# Substitutions in a nanobody designed against an OsmC family peroxiredoxin

Target, an OsmC family peroxiredoxin from unclassified Variovorax: MLSCALAACTTMTLCHHADSKGWAVTRIRTAVDHRKDKSRSPADVFTRSIAVDGALDDAQRAQLAEVAEQCPVHRTLARGTGFDGVTLEPDERIGASEATS

Starting nanobody, numbered sequentially along the chain: QVQLQESGGGLVQAGGSLRLSCKASGIIEDIKYMTWYRQAPGKERELVALITSDGSTITVDSVKGRFTISRDNVQNTVYLEMNNLKPEDTAVYYCNARDKYTYRRYWGQGTQVTVSS

The predicted pose of the binder on its target:
């Protein structure tokens, strides 16, 4: 699931960038691989394969690779995250009886 | 396997010019392309310019017409010529190289550029 979010975020970010530049891009697809690499800290490694269909030169393609690492999901994963607690919502049947207090 | 060394940063008045250098050493034949990034205090790191091994370049809109990226293949050095500098150009500038095969990044240590008004 995390890889799907990274793929979708990457594709959307690249599409927006290409559109904002008026580049002739017809299709962008992102595939994400996730592996554990014991030689690294952190050990979880994501690799992205990006297919860009369109009349782009090498520098434009290089810029898309740079922009891919600036998508919000990439940035969040790279910084790490904090977590607050978990809240379970009451059962609607139970919550209704307790609301009379 | 690639080491990058930036130089050329410093303090300059608005309207002035600087040239940053990034010397590459190690297995440099494996470099696909090189970039300059910058990071101002309290801001995200942003792409400034890139140059491919065949000499194609891009500069971002905010510096277009003022900054020029170039390379010297004899010295294995990439340059960022910065003209008409503005206070908003104040940042740490980082050089980066991408591996041709794995797309792995190599970063330099950064060089400070400060533009006073």
């Amino acid at each position: 699931m995390l890889s799907c979010a990274l793929a979708a975020c990457t594709t959307m970010t690249l599409c927006h960038h290409a559109d904002s530049k008026g580049w002739a891009v017809t299709r962008i697809r992102t595939a994400v691989d996730h592996r554990k690499d014991k030689s690294r800290s952190p050990a979880d490694v994501f690799t992205r394969s990006i297919a860009v269909d369109g009349a782009l030169d090498d520098a434009q393609r290089a810029q898309l690779a740079e922009v891919a690492e600036q998508c919000p999901v990439h940035r969040t994963l790279a910084r790490g995250t904090g977590f607050d607690g978990v809240t379970l919502e009451p059962d609607e049947r139970i919550g209704a009886s307790e609301a009379t207090s | 396997q690639v080491q990058l060394q930036e130089s050329g940063g410093g303090l300059v008045q608005a309207g002035g010019s600087l040239r940053l250098s990034c010397k590459a050493s190690g297995i440099i034949e494996d470099i696909k392309y090189m970039t300059w990034y910058r990071q101002a205090p309290g801001k995200e790191r942003e792409l400034v310019a890139l140059i491919t091994s065949d000499g194609s370049t891009i500069t971002v809109d905010s510096v277009k017409g003022r900054f020029t990226i170039s390379r010297d293949n004899v010295q294995n050095t990439v340059y960022l010529e910065m003209n008409n500098l503005k206070p908003e150009d104040t940042a740490v500038y980082y050089c980066n190289a991408r591996d041709k095969y794995t797309y792995r990044r190599y970063w330099g240590q950064g060089t400070q550029v400060t533009v006073s008004s």

All structures and effects on binding are a model's predictions, plausible but not measured.

## Round 1: T52V and D54G

With T52V and D54G in CDR2, the nanobody is predicted to bind better. Val52 rests against the target's Asp58 and Ala59, as Thr52 did. Asp54 lay close to target Asp58, whereas Gly54 makes no lasting contact. Relief of charge repulsion is a likely explanation, although valine's nonpolar surface may also help. The variant becomes the parent sequence.

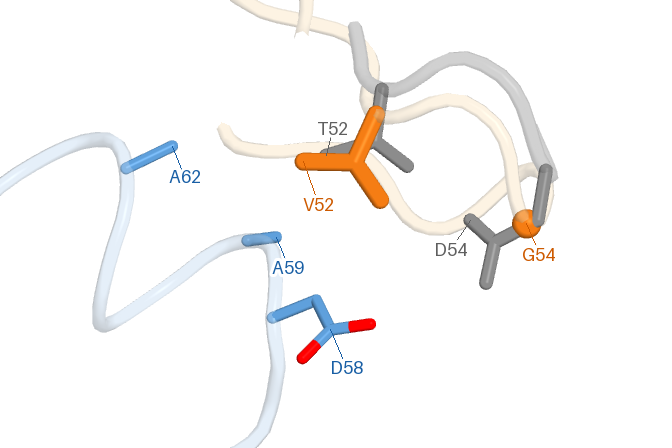
T52V and D54G with target Asp58, Ala59 and Ala62; old side chains are gray, new ones orange and target residues blue. Each close-up shows one of several predicted models, with close polar atoms joined by dashes; the text counts only contacts that most of the models share.

## Round 2: Y33G and S56Y

Y33G in CDR1 and S56Y in CDR2 send computed binding sharply down. In the parent, Tyr33 lies against the target helix at Ala62 and Glu66 and hydrogen-bonds to Glu66, while Ser56 only grazes target Ala59. Glycine can replace neither the ring nor its hydroxyl, but the variant cannot be placed reliably, so the cause is uncertain. The parent is retained.

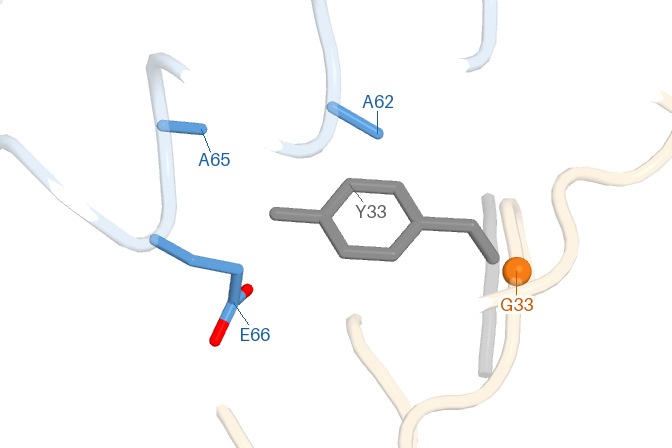
Y33G, overlaid on the parent's pose, with target Ala62, Ala65 and Glu66.

## Round 3: S56R and N96A

Together, S56R in CDR2 and N96A in CDR3 are predicted to boost binding. Unlike serine, Arg56 reaches the target's acidic Asp57 and Asp58, forming salt bridges and lying along Asp57. Binder position 96 has no stable contact before or after, so charge pairing is the more apparent explanation. Both substitutions are carried forward.

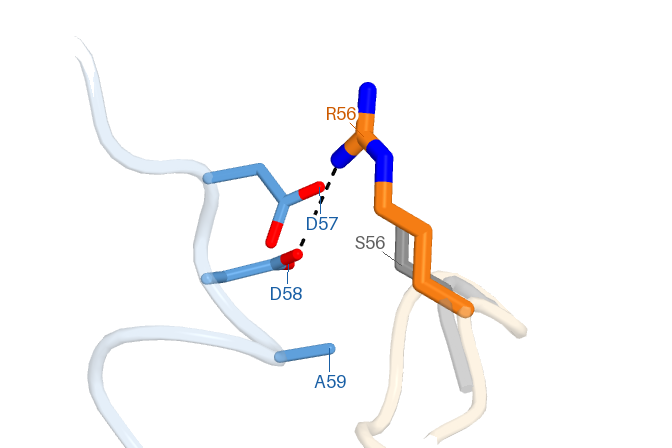
S56R with target Asp57, Asp58 and Ala59.

## Round 4: R56Y and R104K

Computed binding goes down with R56Y and the CDR3 substitution R104K. Tyr56 still contacts target Asp57, but its neutral ring cannot form salt bridges. Lys104 lacks the unfavorable approach that Arg104 made to target Arg40, yet any relief appears too small to compensate. Neither substitution is kept.

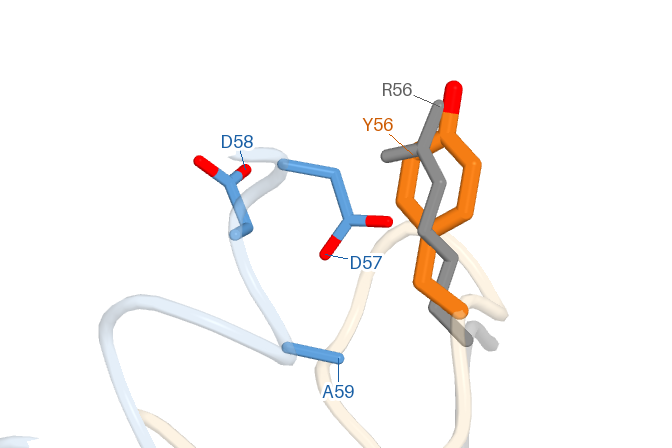
R56Y with target Asp57, Asp58 and Ala59.

## Round 5: R104D and R105Q

The CDR3 pair R104D and R105Q is predicted to diminish binding greatly. Aspartate might in principle complement target Arg40, but neutral glutamine cannot reproduce Arg105's salt bridges to Glu66 and Glu69 on the target helix. No dependable binding geometry emerges, so blaming that loss remains an inference. The parent stands.

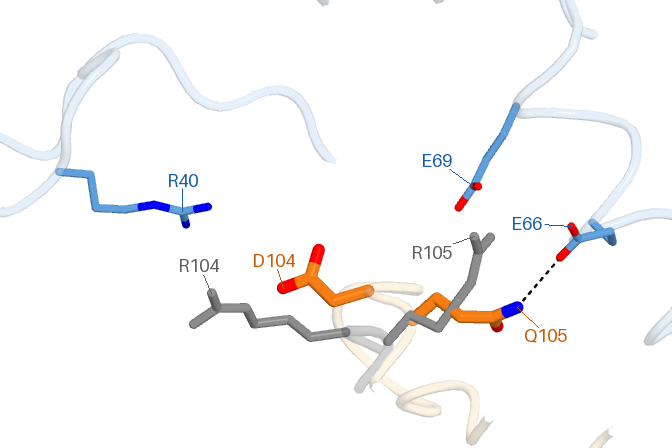
R104D and R105Q with target Arg40, Glu66 and Glu69.

## Round 6: T35W and V52Y

A variant carrying T35W in CDR1 and V52Y is predicted to bind much worse. The parent's compact Thr35 sits against target Glu66, and Val52 against Asp58 and Ala59. Large rings may crowd the helix, though the variant's position is too uncertain to show this. Both substitutions are discarded.

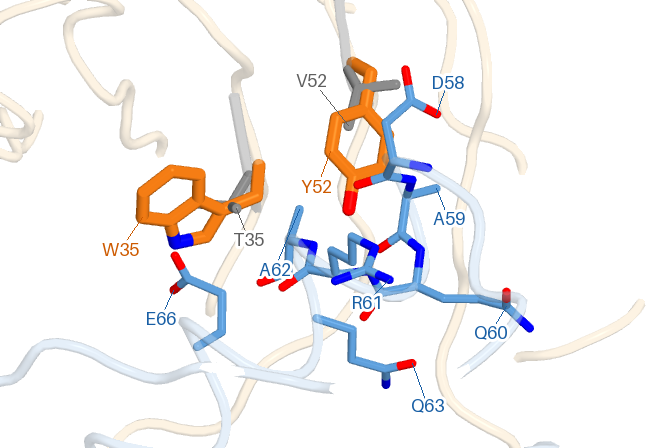
T35W and V52Y, overlaid on the parent's pose, with target Asp58 through Gln63 and Glu66.

## Round 7: Y33L and L50W

Combining Y33L with L50W in CDR2 lowers computed binding steeply. Leucine lacks the hydroxyl that Tyr33 offers target Glu66, and tryptophan may be too large where Leu50 fits against target Ala59, Ala62 and Gln63. Without a trustworthy model of the complex, neither explanation can be confirmed. The parent is unchanged.

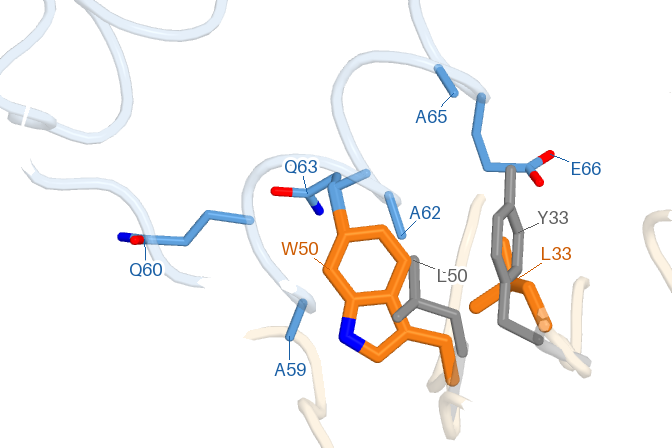
Y33L and L50W with target Ala59, Gln60, Ala62, Gln63, Ala65 and Glu66.

## Round 8: Y33L and G54L

Y33L with G54L is predicted to bind far worse. Leu33 still covers target Ala62 and Glu66 but forms no hydrogen bond. Leu54, like the parent's glycine, only brushes target Asp58. Binder Arg56 also loses its salt bridge to Asp58, while Arg104 no longer approaches target Arg40. The lost polar bonds plausibly dominate, and the variant is dropped.

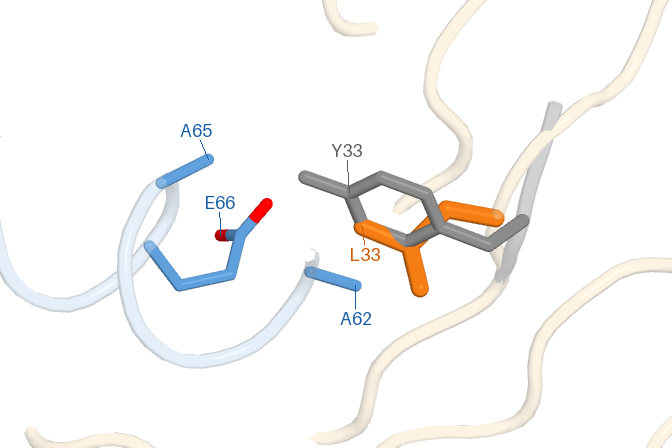
Y33L with target Ala62, Ala65 and Glu66.

## Round 9: T57P and I58N

Computed binding falls markedly with T57P and I58N in CDR2. Asn58 hydrogen-bonds to target Gln63 but gives up isoleucine's packing against Trp23, Ala59, Gln60 and Gln63. Pro57 loses threonine's faint contact with target Ala59. Proline restricts the backbone and may displace neighboring Arg56, which loses its packing on target Asp57 and its salt bridge to Asp58. The parent is kept.

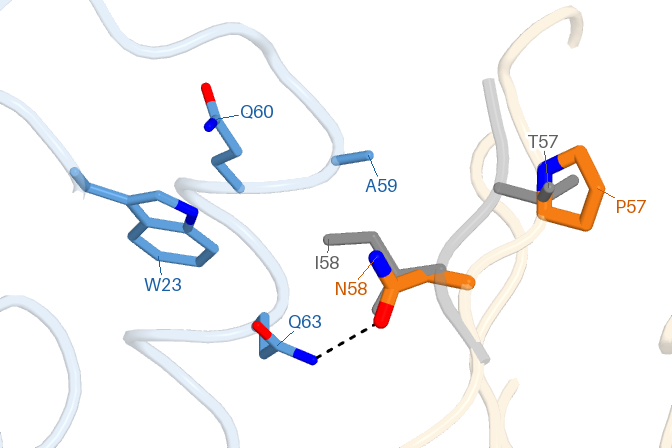
T57P and I58N with target Trp23, Ala59, Gln60 and Gln63.

## Round 10: T57M and R105K

T57M and R105K leave computed binding essentially unchanged. Met57 remains at the margin of target Ala59, and Lys105 preserves the salt bridges to target Glu66 and Glu69, suggesting that either basic side chain can serve. A salt bridge from framework Glu44 to target Arg75 disappears without evident net cost. The parent stays in place.

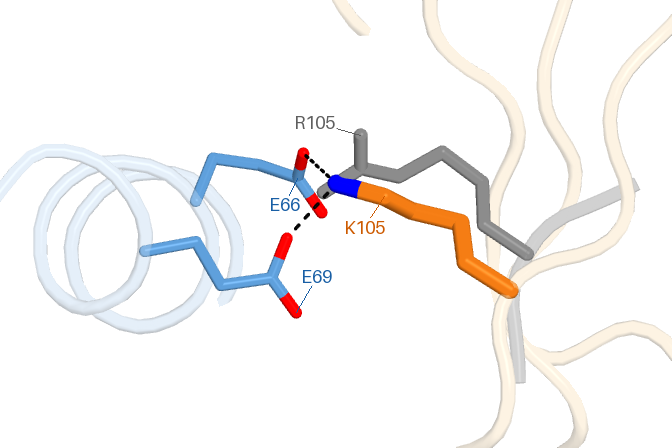
R105K with target Glu66 and Glu69.

## Round 11: Y33L and T57D

Pairing Y33L with T57D is predicted to diminish binding severely. Leu33 again contacts target Ala62 and Glu66 without the hydrogen bond, while the binder's Asp57 only skims target Ala59. The recurring decline points to a need for Tyr33, although added negative charge near an acidic surface may contribute. Neither substitution is adopted.

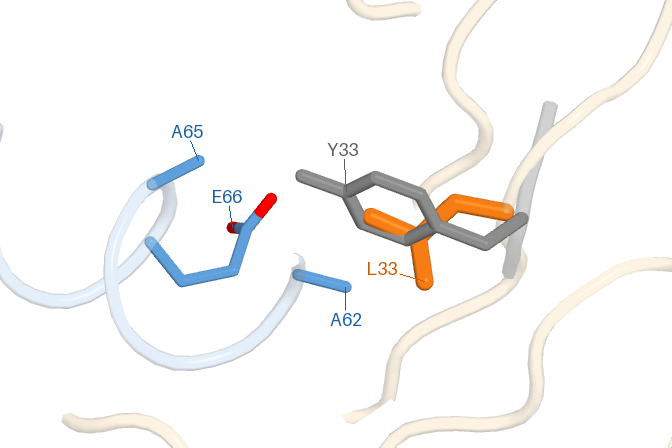
Y33L with target Ala62, Ala65 and Glu66.

## Round 12: Y33R and R56S

With Y33R and R56S, the nanobody is predicted to bind much worse. Arg33 retains contact with target Ala62 and Glu66 and replaces tyrosine's hydrogen bond with a salt bridge. Ser56 forfeits the salt bridges to target Asp57 and Asp58 and merely grazes Ala59. The new charge pair apparently cannot make up for the losses, and the parent is retained.

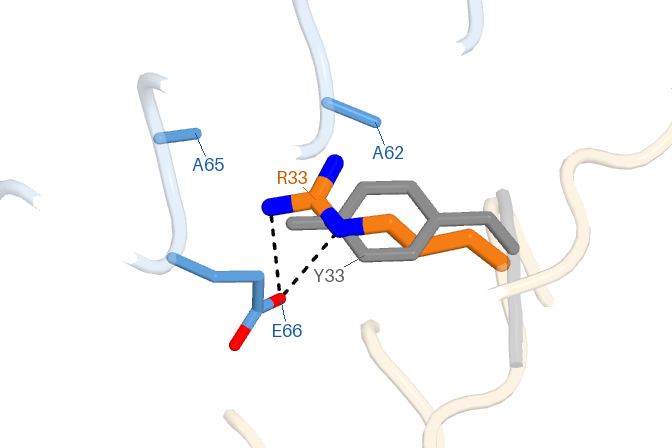
Y33R with target Ala62, Ala65 and Glu66.

## Round 13: I58D and R98K

I58D and the CDR3 substitution R98K bring computed binding down. Lys98 maintains arginine's salt bridges to target Glu66 and Glu69. The binder's Asp58 only lightly touches target Lys21 and the patch around Trp23 that isoleucine covered. A poorly paired charge may be costly there, though lysine could also be the weaker partner for the glutamates. The variant is set aside.

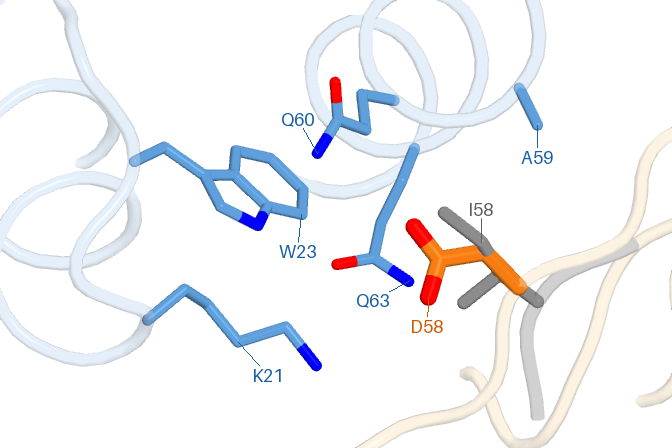
I58D with target Lys21, Trp23, Ala59, Gln60 and Gln63.

## Round 14: I58L and R105G

The variant with I58L and R105G is predicted to bind worse. Leu58 covers the same target residues as isoleucine, whereas Gly105 cannot reach target Glu66 or Glu69. The missing positive charge is the likelier cause. The parent stands.

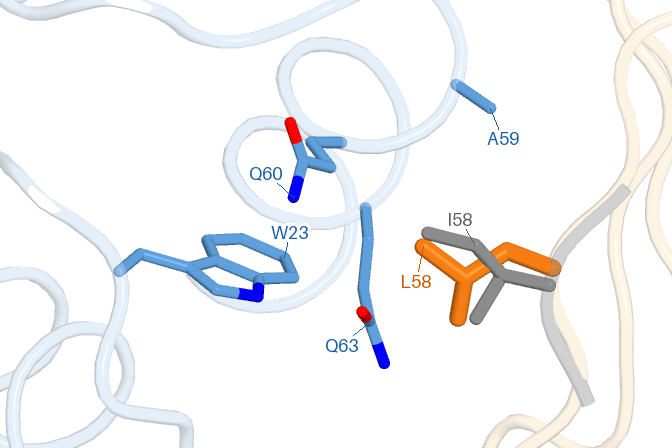
I58L with target Trp23, Ala59, Gln60 and Gln63.

## Round 15: I58G and Y103N

Computed binding goes up with I58G and the CDR3 substitution Y103N. Gly58 retains only a faint contact with target Gln63, and position 103 has no persistent contact either way. Elsewhere, backbone hydrogen bonds appear from binder Arg45 to target Arg75, Leu47 to Gln70, and Thr59 to Lys21. Framework Tyr37 stops packing against target Glu66 but keeps its hydrogen bond.

Removing the side chain at 58 may let the nanobody settle closer, which asparagine, aspartate and leucine might not permit. An indirect effect of Asn103 is also possible. This variant becomes the parent sequence.

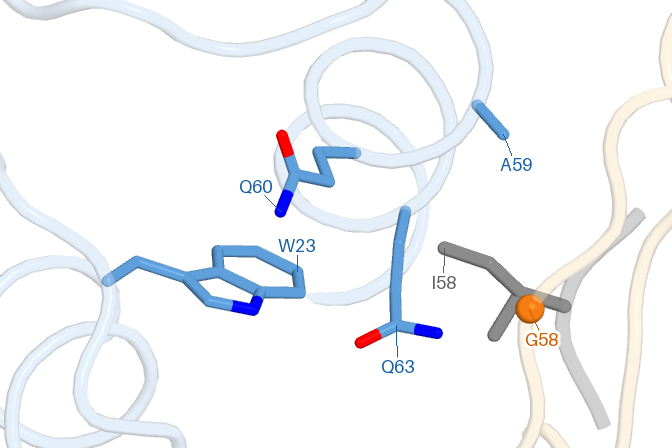
I58G with target Trp23, Ala59, Gln60 and Gln63.

## Round 16: T59Y and R98N

T59Y in CDR2 and R98N are predicted to diminish binding substantially. Tyr59 keeps the backbone hydrogen bond to target Lys21 and adds one to Gln63, while framework Asp61 loses its packing against Lys21. Short, neutral Asn98 scarcely reaches target Glu66, and the loss of its salt bridges to Glu66 and Glu69 probably outweighs the added bond. The parent is retained.

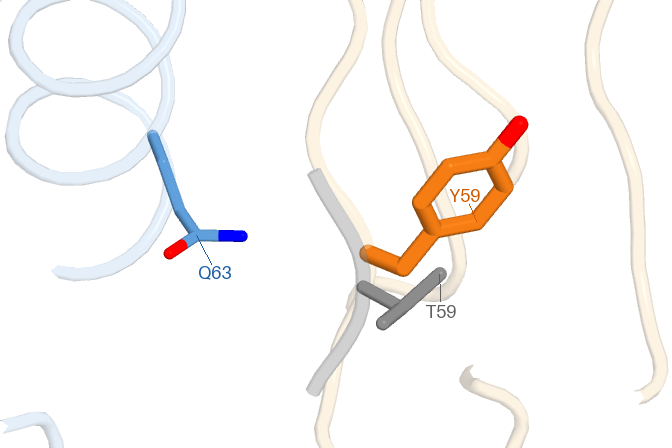
T59Y with target Gln63.

## Final design

The best design comes from round 15 and carries T52V, D54G, S56R, N96A, I58G and Y103N. It is predicted to bind far better than the starting nanobody, with moderate confidence in the modelled interface.

Final sequence: QVQLQESGGGLVQAGGSLRLSCKASGIIEDIKYMTWYRQAPGKERELVALIVSGGRTGTVDSVKGRFTISRDNVQNTVYLEMNNLKPEDTAVYYCAARDKYTNRRYWGQGTQVTVSS

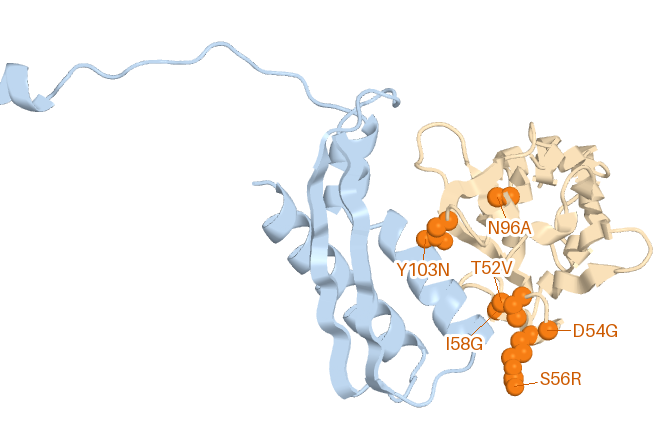
The final complex, with the target pale blue, the nanobody pale orange and side chains that differ from the start shown as orange spheres.

## What the predictions favor

Because substitutions came in pairs, preferences at single positions are inferences. The predictions favor positive charge facing the target's acidic residues: arginine at binder position 56 for Asp57 and Asp58, and arginine at 98 and arginine or lysine at 105 for Glu66 and Glu69. They also favor Tyr33, which combines packing with a hydrogen bond to target Glu66; every variant lacking it is predicted to bind much worse.

Modestly sized Thr35, Leu50 and Val52 appear to suit the target helix, and glycine is favored at binder positions 54 and 58. The framework contributes through Tyr37, the backbone at 45 and 47, and Glu44 and Asp61, which pair with target Arg79 and Lys21, respectively. The predictions argue against bulky rings at 35, 50 and 52, aspartate at 54, 57 or 58, proline at 57, and neutral side chains at 56, 98 or 105.